The target is a DUF1664 domain-containing protein from Morella rubra.

Target sequence: MKTGFDDIKQLFAAHDERFKLLDKDVRLLKHQVNNSIHVASEVIQATVNDLKSSAQDVVNATELSLDVDQNLRPLVMKWTYWFSTTWSNWLKKFDVDHPPPP

Starting minibinder: SSALKAARKEFVDKIEEAQEIPKEINKLLNKLEKAQKKKRNGEDPEENEKIIKKLQKEIKEKLKEFIETLEEVLKAFKKLLAAASA

Co-folded model of the target and the binder:
Amino acid sequence: MKTGFDDIKQLFAAHDERFKLLDKDVRLLKHQVNNSIHVASEVIQATVNDLKSSAQDVVNATELSLDVDQNLRPLVMKWTYWFSTTWSNWLKKFDVDHPPPP
Amino acid sequence: SSALKAARKEFVDKIEEAQEIPKEINKLLNKLEKAQKKKRNGEDPEENEKIIKKLQKEIKEKLKEFIETLEEVLKAFKKLLAAASA
Repeated sequence: MKTGFDDIKQLFAAHDERFKLLDKDVRLLKHQVNNSIHVASEVIQATVNDLKSSAQDVVNATELSLDVDQNLRPLVMKWTYWFSTTWSNWLKKFDVDHPPPP
Repeated sequence: SSALKAARKEFVDKIEEAQEIPKEINKLLNKLEKAQKKKRNGEDPEENEKIIKKLQKEIKEKLKEFIETLEEVLKAFKKLLAAASA
């Protein structure tokens, strides 16, 4: 029987790889989608759902341990990165396409 | 336009609320690392075990809070997109 540590490590490794792929897609979309709100909106929705899924998987893992601490911290850093970069750039482009009233 | 302005404010407020939760989790992880170090070094191991368990519980609760707030972010985002399409 696999231990809970192995399951947790597999969850975090899968989420880390998924996040790296998502980060590449977000960077590409920033360059390609300066003027298309629909594609940028899909990236925002997908990103928020990925953040929810990674957080829920940690909650479902049932035990926080030394291994969870080591694996959770990289996720927290990636969540913080998303807030500092992706949504801010989206909001600027949204405001260009939908200017706030004077 | 008033509906768009309100929806935009709601979305921004929810994003700002959500972005603070990872920062709070990071602070809890720092406290957890310190307590684990003290326990490994034999410093008050029974007391540090209690601290470790308390912090693990707090982190789990913050993760649940993060999930709930992200759901609210998605709801606010959908309202914003709908207002922008009107």

All structures here are modelled, and all effects on binding are predicted from those models rather than measured.

## Positions 11, 56 and 77

What happens when the binder changes phenylalanine 11 to methionine, glutamine 56 to arginine and phenylalanine 77 to methionine? Both rings touch target Trp90, and the glutamine hydrogen-bonds to target Leu64's backbone.

The candidate is predicted to bind more tightly and becomes the best design so far. The binder's Met11 meets target Trp87, Met77 reaches target Val48, and Arg56 forms a salt bridge with target Asp69. Flexible packing and charge pairing may both contribute.

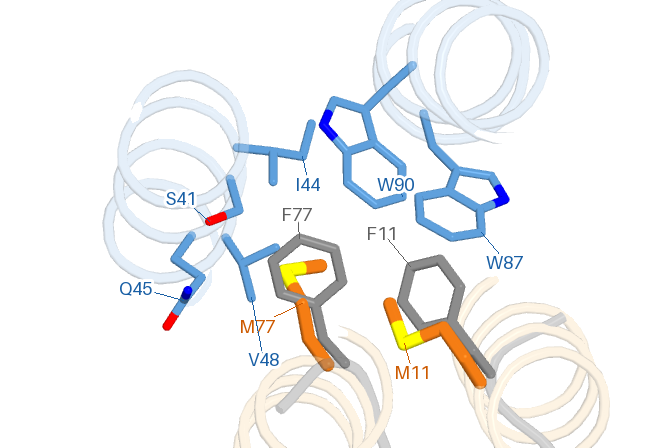
Phenylalanines 11 and 77 to methionine, old side chains gray and new orange, with target residues including Val48, Trp87 and Trp90 in blue. These views use one predicted model apiece and draw its polar contacts as dashes; a bond that most other predictions lack is treated as absent in the text.

## Positions 8, 19 and 29

How does the binder fare with arginine 8 to valine, glutamine 19 to isoleucine and leucine 29 to tyrosine? On the target, the arginine pairs with Asp95, the glutamine touches Phe83, and the leucine lies against Leu72 and Arg73.

It is far inferior by the score. No reliable binding arrangement emerges, so contacts cannot explain the result.

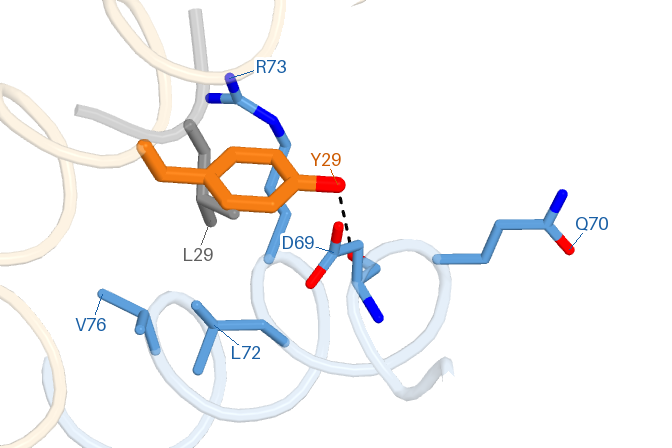
Leucine 29 to tyrosine, near target Leu72 and Arg73.

## Positions 8, 26 and 73

What follows from arginine 8 to valine, asparagine 26 to leucine and valine 73 to leucine? The originals contact target Asp95, Arg73 and Val48, respectively.

Predicted affinity is much lower. The replacements find greasy target partners in Phe94, Val76, Met77 and Trp87, but these probably cannot repay a lost salt bridge and hydrogen bond.

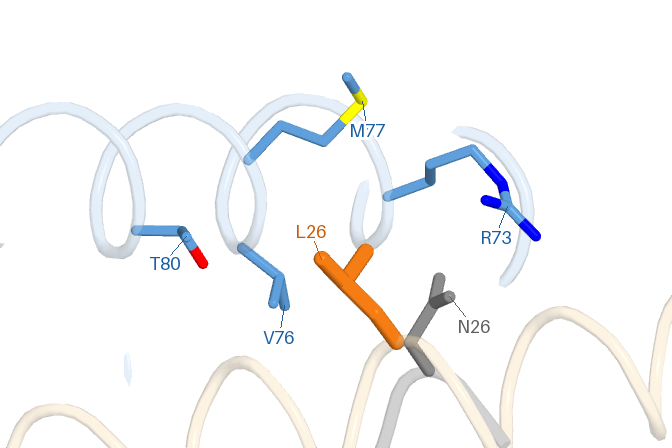
Asparagine 26 to leucine, near target Arg73, Val76 and Met77.

## Positions 8, 19 and 66

What about arginine 8 to tyrosine, glutamine 19 to leucine and phenylalanine 66 to tryptophan? The arginine touches target Leu91 and Asp95, while the other two share target Phe83.

The candidate comes out far behind in the prediction. Its placement is uncertain, though losing the arginine's charge is one plausible cause.

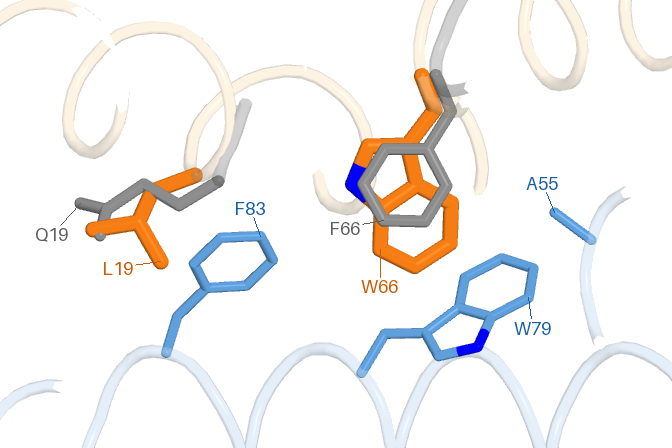
Phenylalanine 66 to tryptophan and glutamine 19 to leucine, overlaid on the earlier pose near target Trp79 and Phe83.

## Positions 29, 56 and 63

What is the effect of leucine 29 to isoleucine, arginine 56 to threonine and leucine 63 to isoleucine? Their target partners include Leu72, Asp69 and Val58, respectively.

Predicted affinity is essentially unchanged, and the changes are not kept. Both isoleucines preserve hydrophobic packing, while the threonine only grazes target Leu66. Either the salt bridge is dispensable here or new contacts compensate, such as binder Lys60's hydrogen bond to target Ala61's backbone.

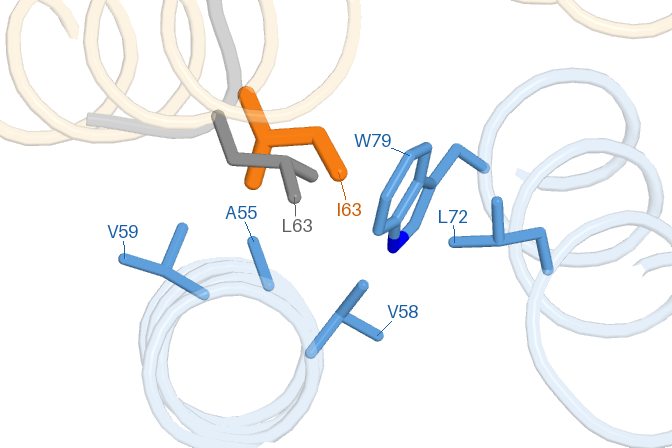
Leucine 63 to isoleucine, near target Ala55, Val58 and Val59.

## Positions 60, 63 and 74

How do lysine 60 to phenylalanine, leucine 63 to phenylalanine and leucine 74 to tyrosine perform? The lysine pairs with target Glu63, and the leucines' target neighbours include Trp79 and Val48.

The predicted effect is strongly negative. There is no dependable model of the complex, but three added rings may crowd the interface.

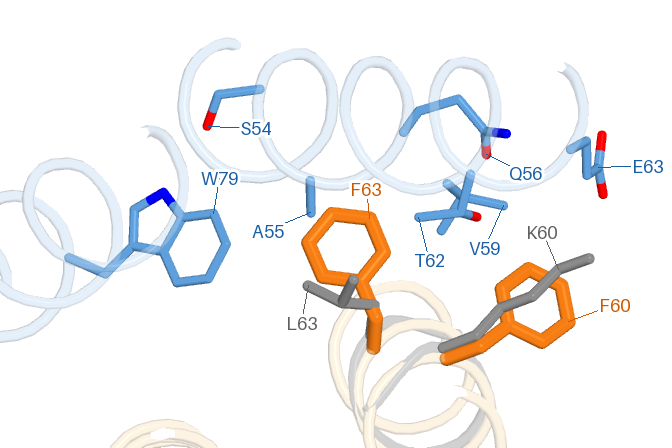
Lysine 60 and leucine 63 to phenylalanine, overlaid on the earlier pose near target Val59, Glu63 and Trp79.

## Positions 26, 70 and 71

What comes of asparagine 26 to aspartate, leucine 70 to tyrosine and glutamate 71 to tryptophan? On the target, the asparagine hydrogen-bonds to Arg73, the leucine rests on Val48, Leu51 and Lys52, and the glutamate pairs with Lys52.

The candidate is predicted to bind far more weakly and cannot be placed reliably. Added bulk and the missing charge pair are possible reasons.

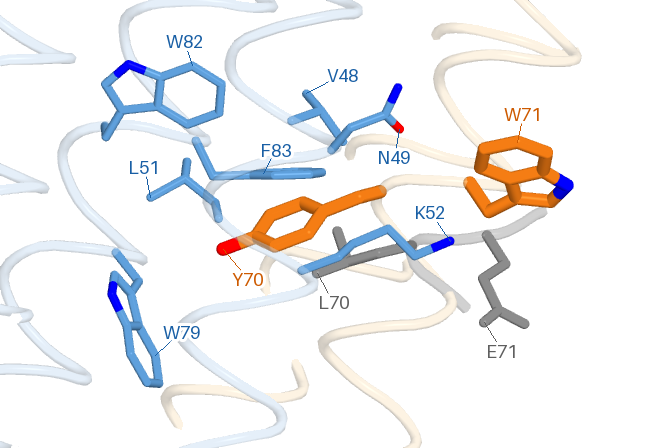
Leucine 70 to tyrosine and glutamate 71 to tryptophan, near target Val48, Leu51 and Lys52.

## Positions 8, 18 and 19

Where do arginine 8 to glutamate, alanine 18 to glutamate and glutamine 19 to methionine lead? The arginine pairs with target Asp95, and the others touch target Phe83.

This candidate is far inferior by the score. Both contacts with target Phe83 persist, but binder Glu8 sits near target Asp95, probably turning attraction into repulsion.

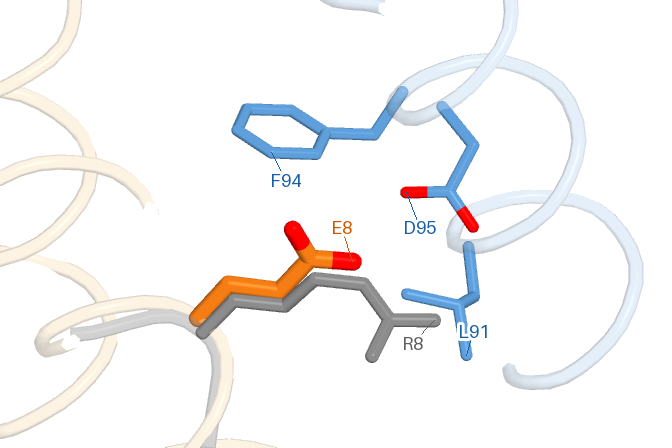
Arginine 8 to glutamate, near target Phe94 and Asp95.

## Positions 56, 67 and 70

What results from arginine 56 to aspartate, isoleucine 67 to tyrosine and leucine 70 to lysine? The originals contact target Asp69, Ala55 and Leu51, among others.

Predicted affinity is far lower, with no trustworthy arrangement to inspect. An acid facing an acidic target region and a charge entering a greasy site could both be costly.

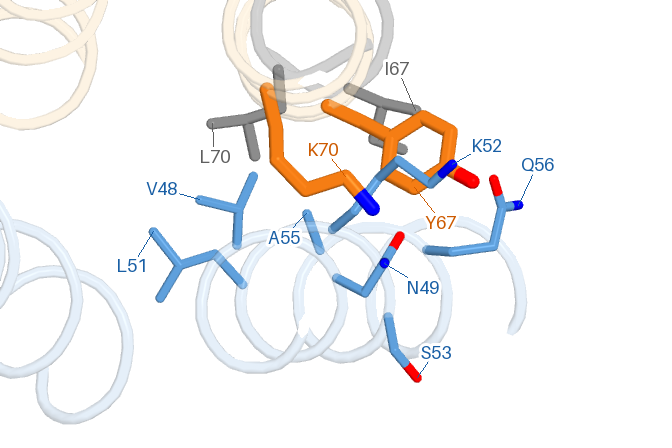
Isoleucine 67 to tyrosine and leucine 70 to lysine, overlaid on the earlier pose near target Leu51, Lys52 and Ala55.

## Positions 36, 73 and 83

How about glutamine 36 to lysine, valine 73 to methionine and alanine 83 to valine? The glutamine hydrogen-bonds to target Asp69, the valine touches target Val48, and the alanine has no consistent partner.

The candidate comes out far ahead in the prediction and becomes the best design so far. Binder Lys36 forms salt bridges with target Asp67 and Asp69, and binder Met73 spans target Val48, Trp82, Phe83 and Trp87. Binder Val83 still lacks a steady contact. Charge matching and methionine's long, flexible reach are likely contributors, though neither is tested alone.

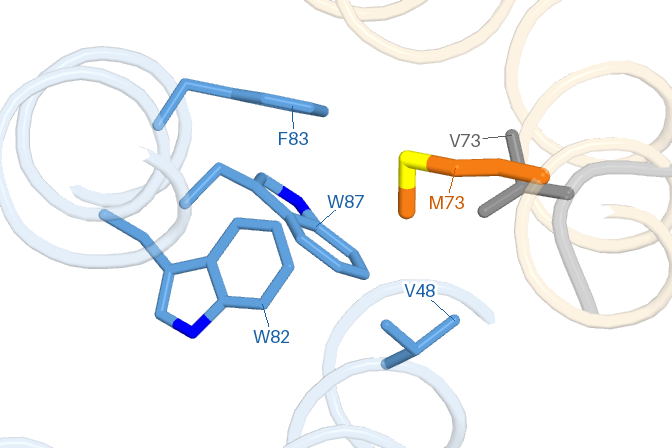
Valine 73 to methionine, near target Val48, Trp82, Phe83 and Trp87.

## Positions 8, 15 and 77

What do arginine 8 to asparagine, isoleucine 15 to tyrosine and methionine 77 to leucine bring? On the target, the arginine pairs with Asp95, the isoleucine touches Trp87, and the methionine meets Ser41, Ile44, Trp87 and Trp90.

The predicted effect is large and negative. The tyrosine adds contacts, but the salt bridge becomes a hydrogen bond and binder Met11 loses target Trp90. Weaker charge attraction and disturbed packing may outweigh the additions.

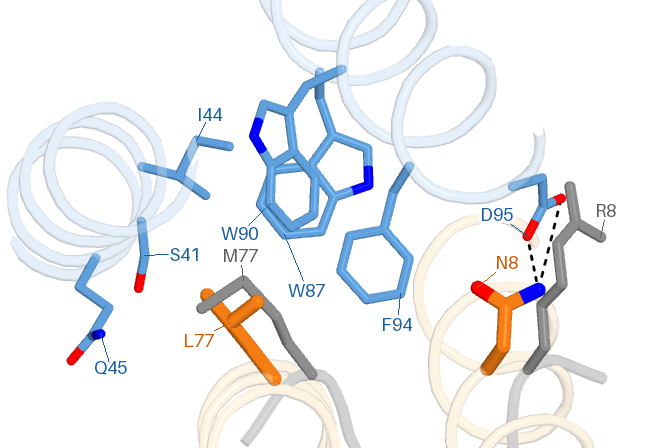
Methionine 77 to leucine and arginine 8 to asparagine, near target Ile44, Trp90 and Asp95.

## Positions 26, 66 and 73

How does the interface respond to asparagine 26 to glutamine, phenylalanine 66 to tryptophan and methionine 73 to tyrosine? The asparagine hydrogen-bonds to target Arg73, and the others share target Phe83.

The candidate is predicted to bind much more weakly. The glutamine merely brushes target Val76, and neither new ring retains target Phe83, although the tryptophan reaches target Leu51 and Leu75. The larger side chains seem to disrupt the fit.

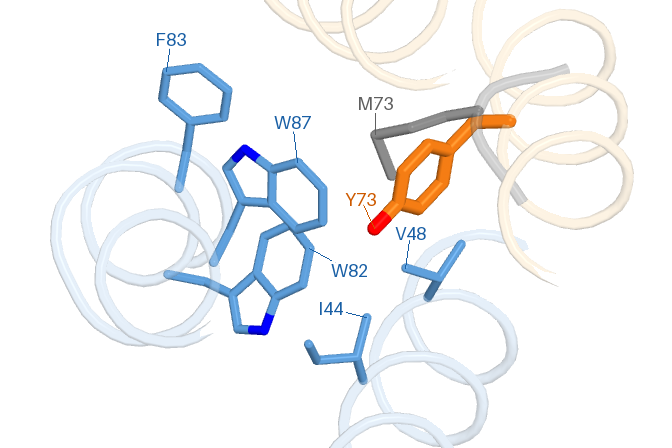
Methionine 73 to tyrosine, near target Val48, Trp82, Phe83 and Trp87.

## Positions 29, 56 and 70

What happens with leucine 29 to tyrosine, arginine 56 to lysine and leucine 70 to lysine? The leucines' target partners include Leu72 and Leu51, and the arginine pairs with target Asp67 and Asp69.

The result is far inferior by the score, and its contacts cannot be established. Position 56 stays positive, which casts more suspicion on the leucine replacements.

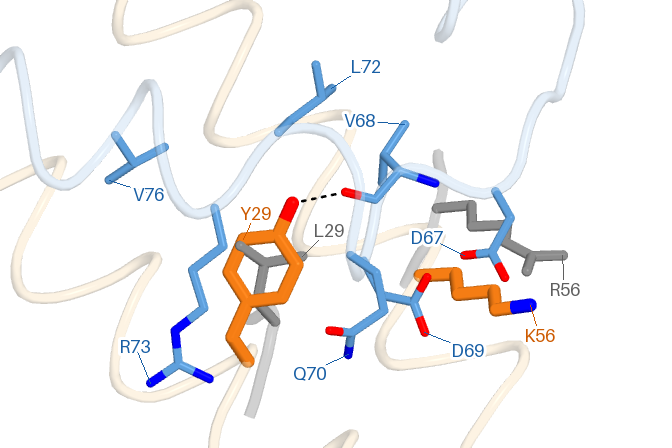
Leucine 29 to tyrosine and arginine 56 to lysine, near target Asp67, Asp69 and Leu72.

## Positions 8, 12 and 22

What is predicted for arginine 8 to alanine, valine 12 to threonine and proline 22 to leucine? They contact target Asp95, Leu91 and Trp79, respectively.

Predicted affinity is much lower. The leucine covers target Val76, Trp79, Thr80 and Phe83, but the alanine loses contact and the threonine keeps little. Those losses may mask any benefit from removing a helical proline.

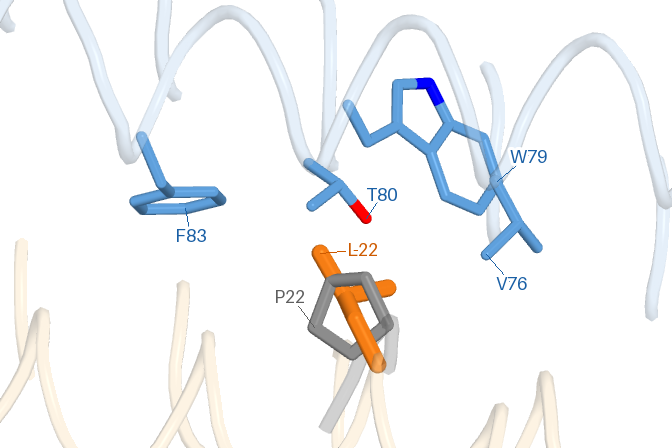
Proline 22 to leucine, near target Val76, Trp79, Thr80 and Phe83.

## Positions 66, 74 and 78

How do phenylalanine 66 to isoleucine, leucine 74 to serine and lysine 78 to arginine fare? On the target, the ring touches Trp79 and Phe83, the leucine meets Gln45 and Val48, and the lysine skims Gln45.

The candidate comes out far behind in the prediction. Serine and arginine both hydrogen-bond to target Gln45, which probably cannot replace the packing these changes give up on target Phe83 and Val48.

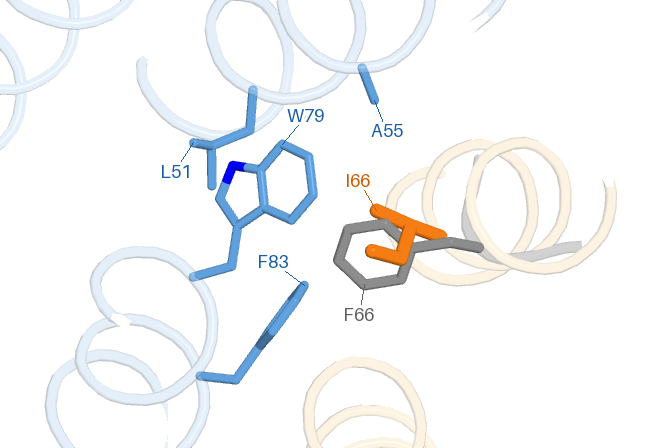
Phenylalanine 66 to isoleucine, near target Trp79 and Phe83.

## Positions 11, 15 and 56

What follows from methionine 11 to phenylalanine, isoleucine 15 to leucine and arginine 56 to serine? The first two touch target Trp87, and the arginine pairs with target Asp67 and Asp69.

The predicted effect is strongly negative. The phenylalanine gains target Leu91 and the leucine target Phe83, but the serine finds no lasting partner, and binder Lys64 loses target Glu63. Lost salt bridges may matter, although the earlier candidate with threonine at 56 cautions against blaming that position alone.

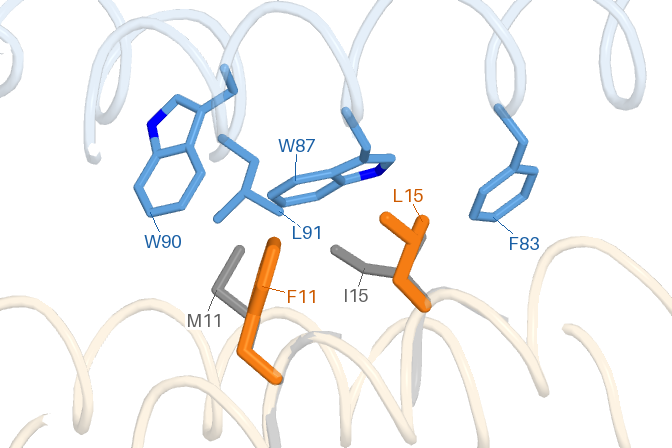
Methionine 11 to phenylalanine and isoleucine 15 to leucine, near target Phe83, Trp87 and Trp90.

## Positions 32, 74 and 80

What about leucine 32 to isoleucine, leucine 74 to phenylalanine and leucine 80 to alanine? On the target, the first touches Asp69, the second Gln45 and Val48, and the third Trp90 and Phe94.

The candidate is predicted to bind far more weakly. The first two keep their partners, but the alanine loses target Trp90, and binder Leu70 loses target Val48. Looser hydrophobic packing is a likely cause.

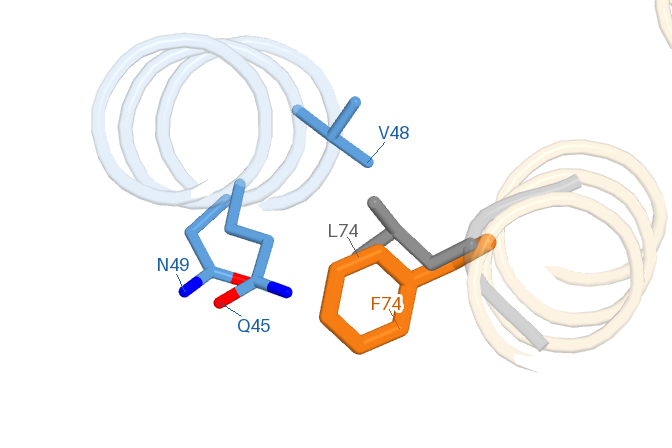
Leucine 74 to phenylalanine, near target Gln45, Val48 and Asn49.

## What does this target want from a binder?

The best design overall, far superior to the start by the score, carries Met11, Lys36, Arg56, Met73, Met77 and Val83.

Its sequence: SSALKAARKEMVDKIEEAQEIPKEINKLLNKLEKAKKKKRNGEDPEENEKIIKKLRKEIKEKLKEFIETLEEMLKAMKKLLAVASA

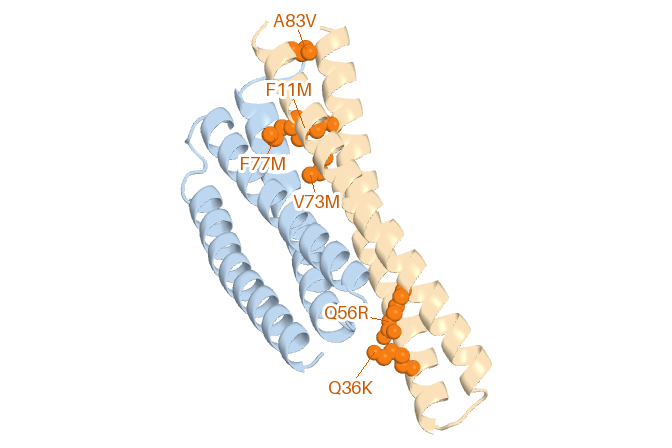
The final complex, target pale blue and binder pale orange, with side chains that differ from the start as orange spheres.

The predictions favor a long hydrophobic face across two helices. The binder's flexible Met11, Met73 and Met77, with Phe66 and Leu80, cover the target's aromatic stretch from Trp79 to Phe94. Aliphatic side chains at binder positions 29, 63, 67, 70 and 74 suit the surface around target Val48, Leu51, Ala55, Val58 and Leu72.

They also favor matched polar partners: binder Arg8 for target Asp95, Lys36 and Arg56 for target Asp67 and Asp69, Glu71 for target Lys52, and Asn26 for target Arg73.

Because changes come in threes, individual preferences remain inferences. Still, the predictions argue against replacing binder Arg8 or Asn26, putting rings at those aliphatic positions, placing lysine at 70, or trading hydrophobic packing for hydrogen bonds.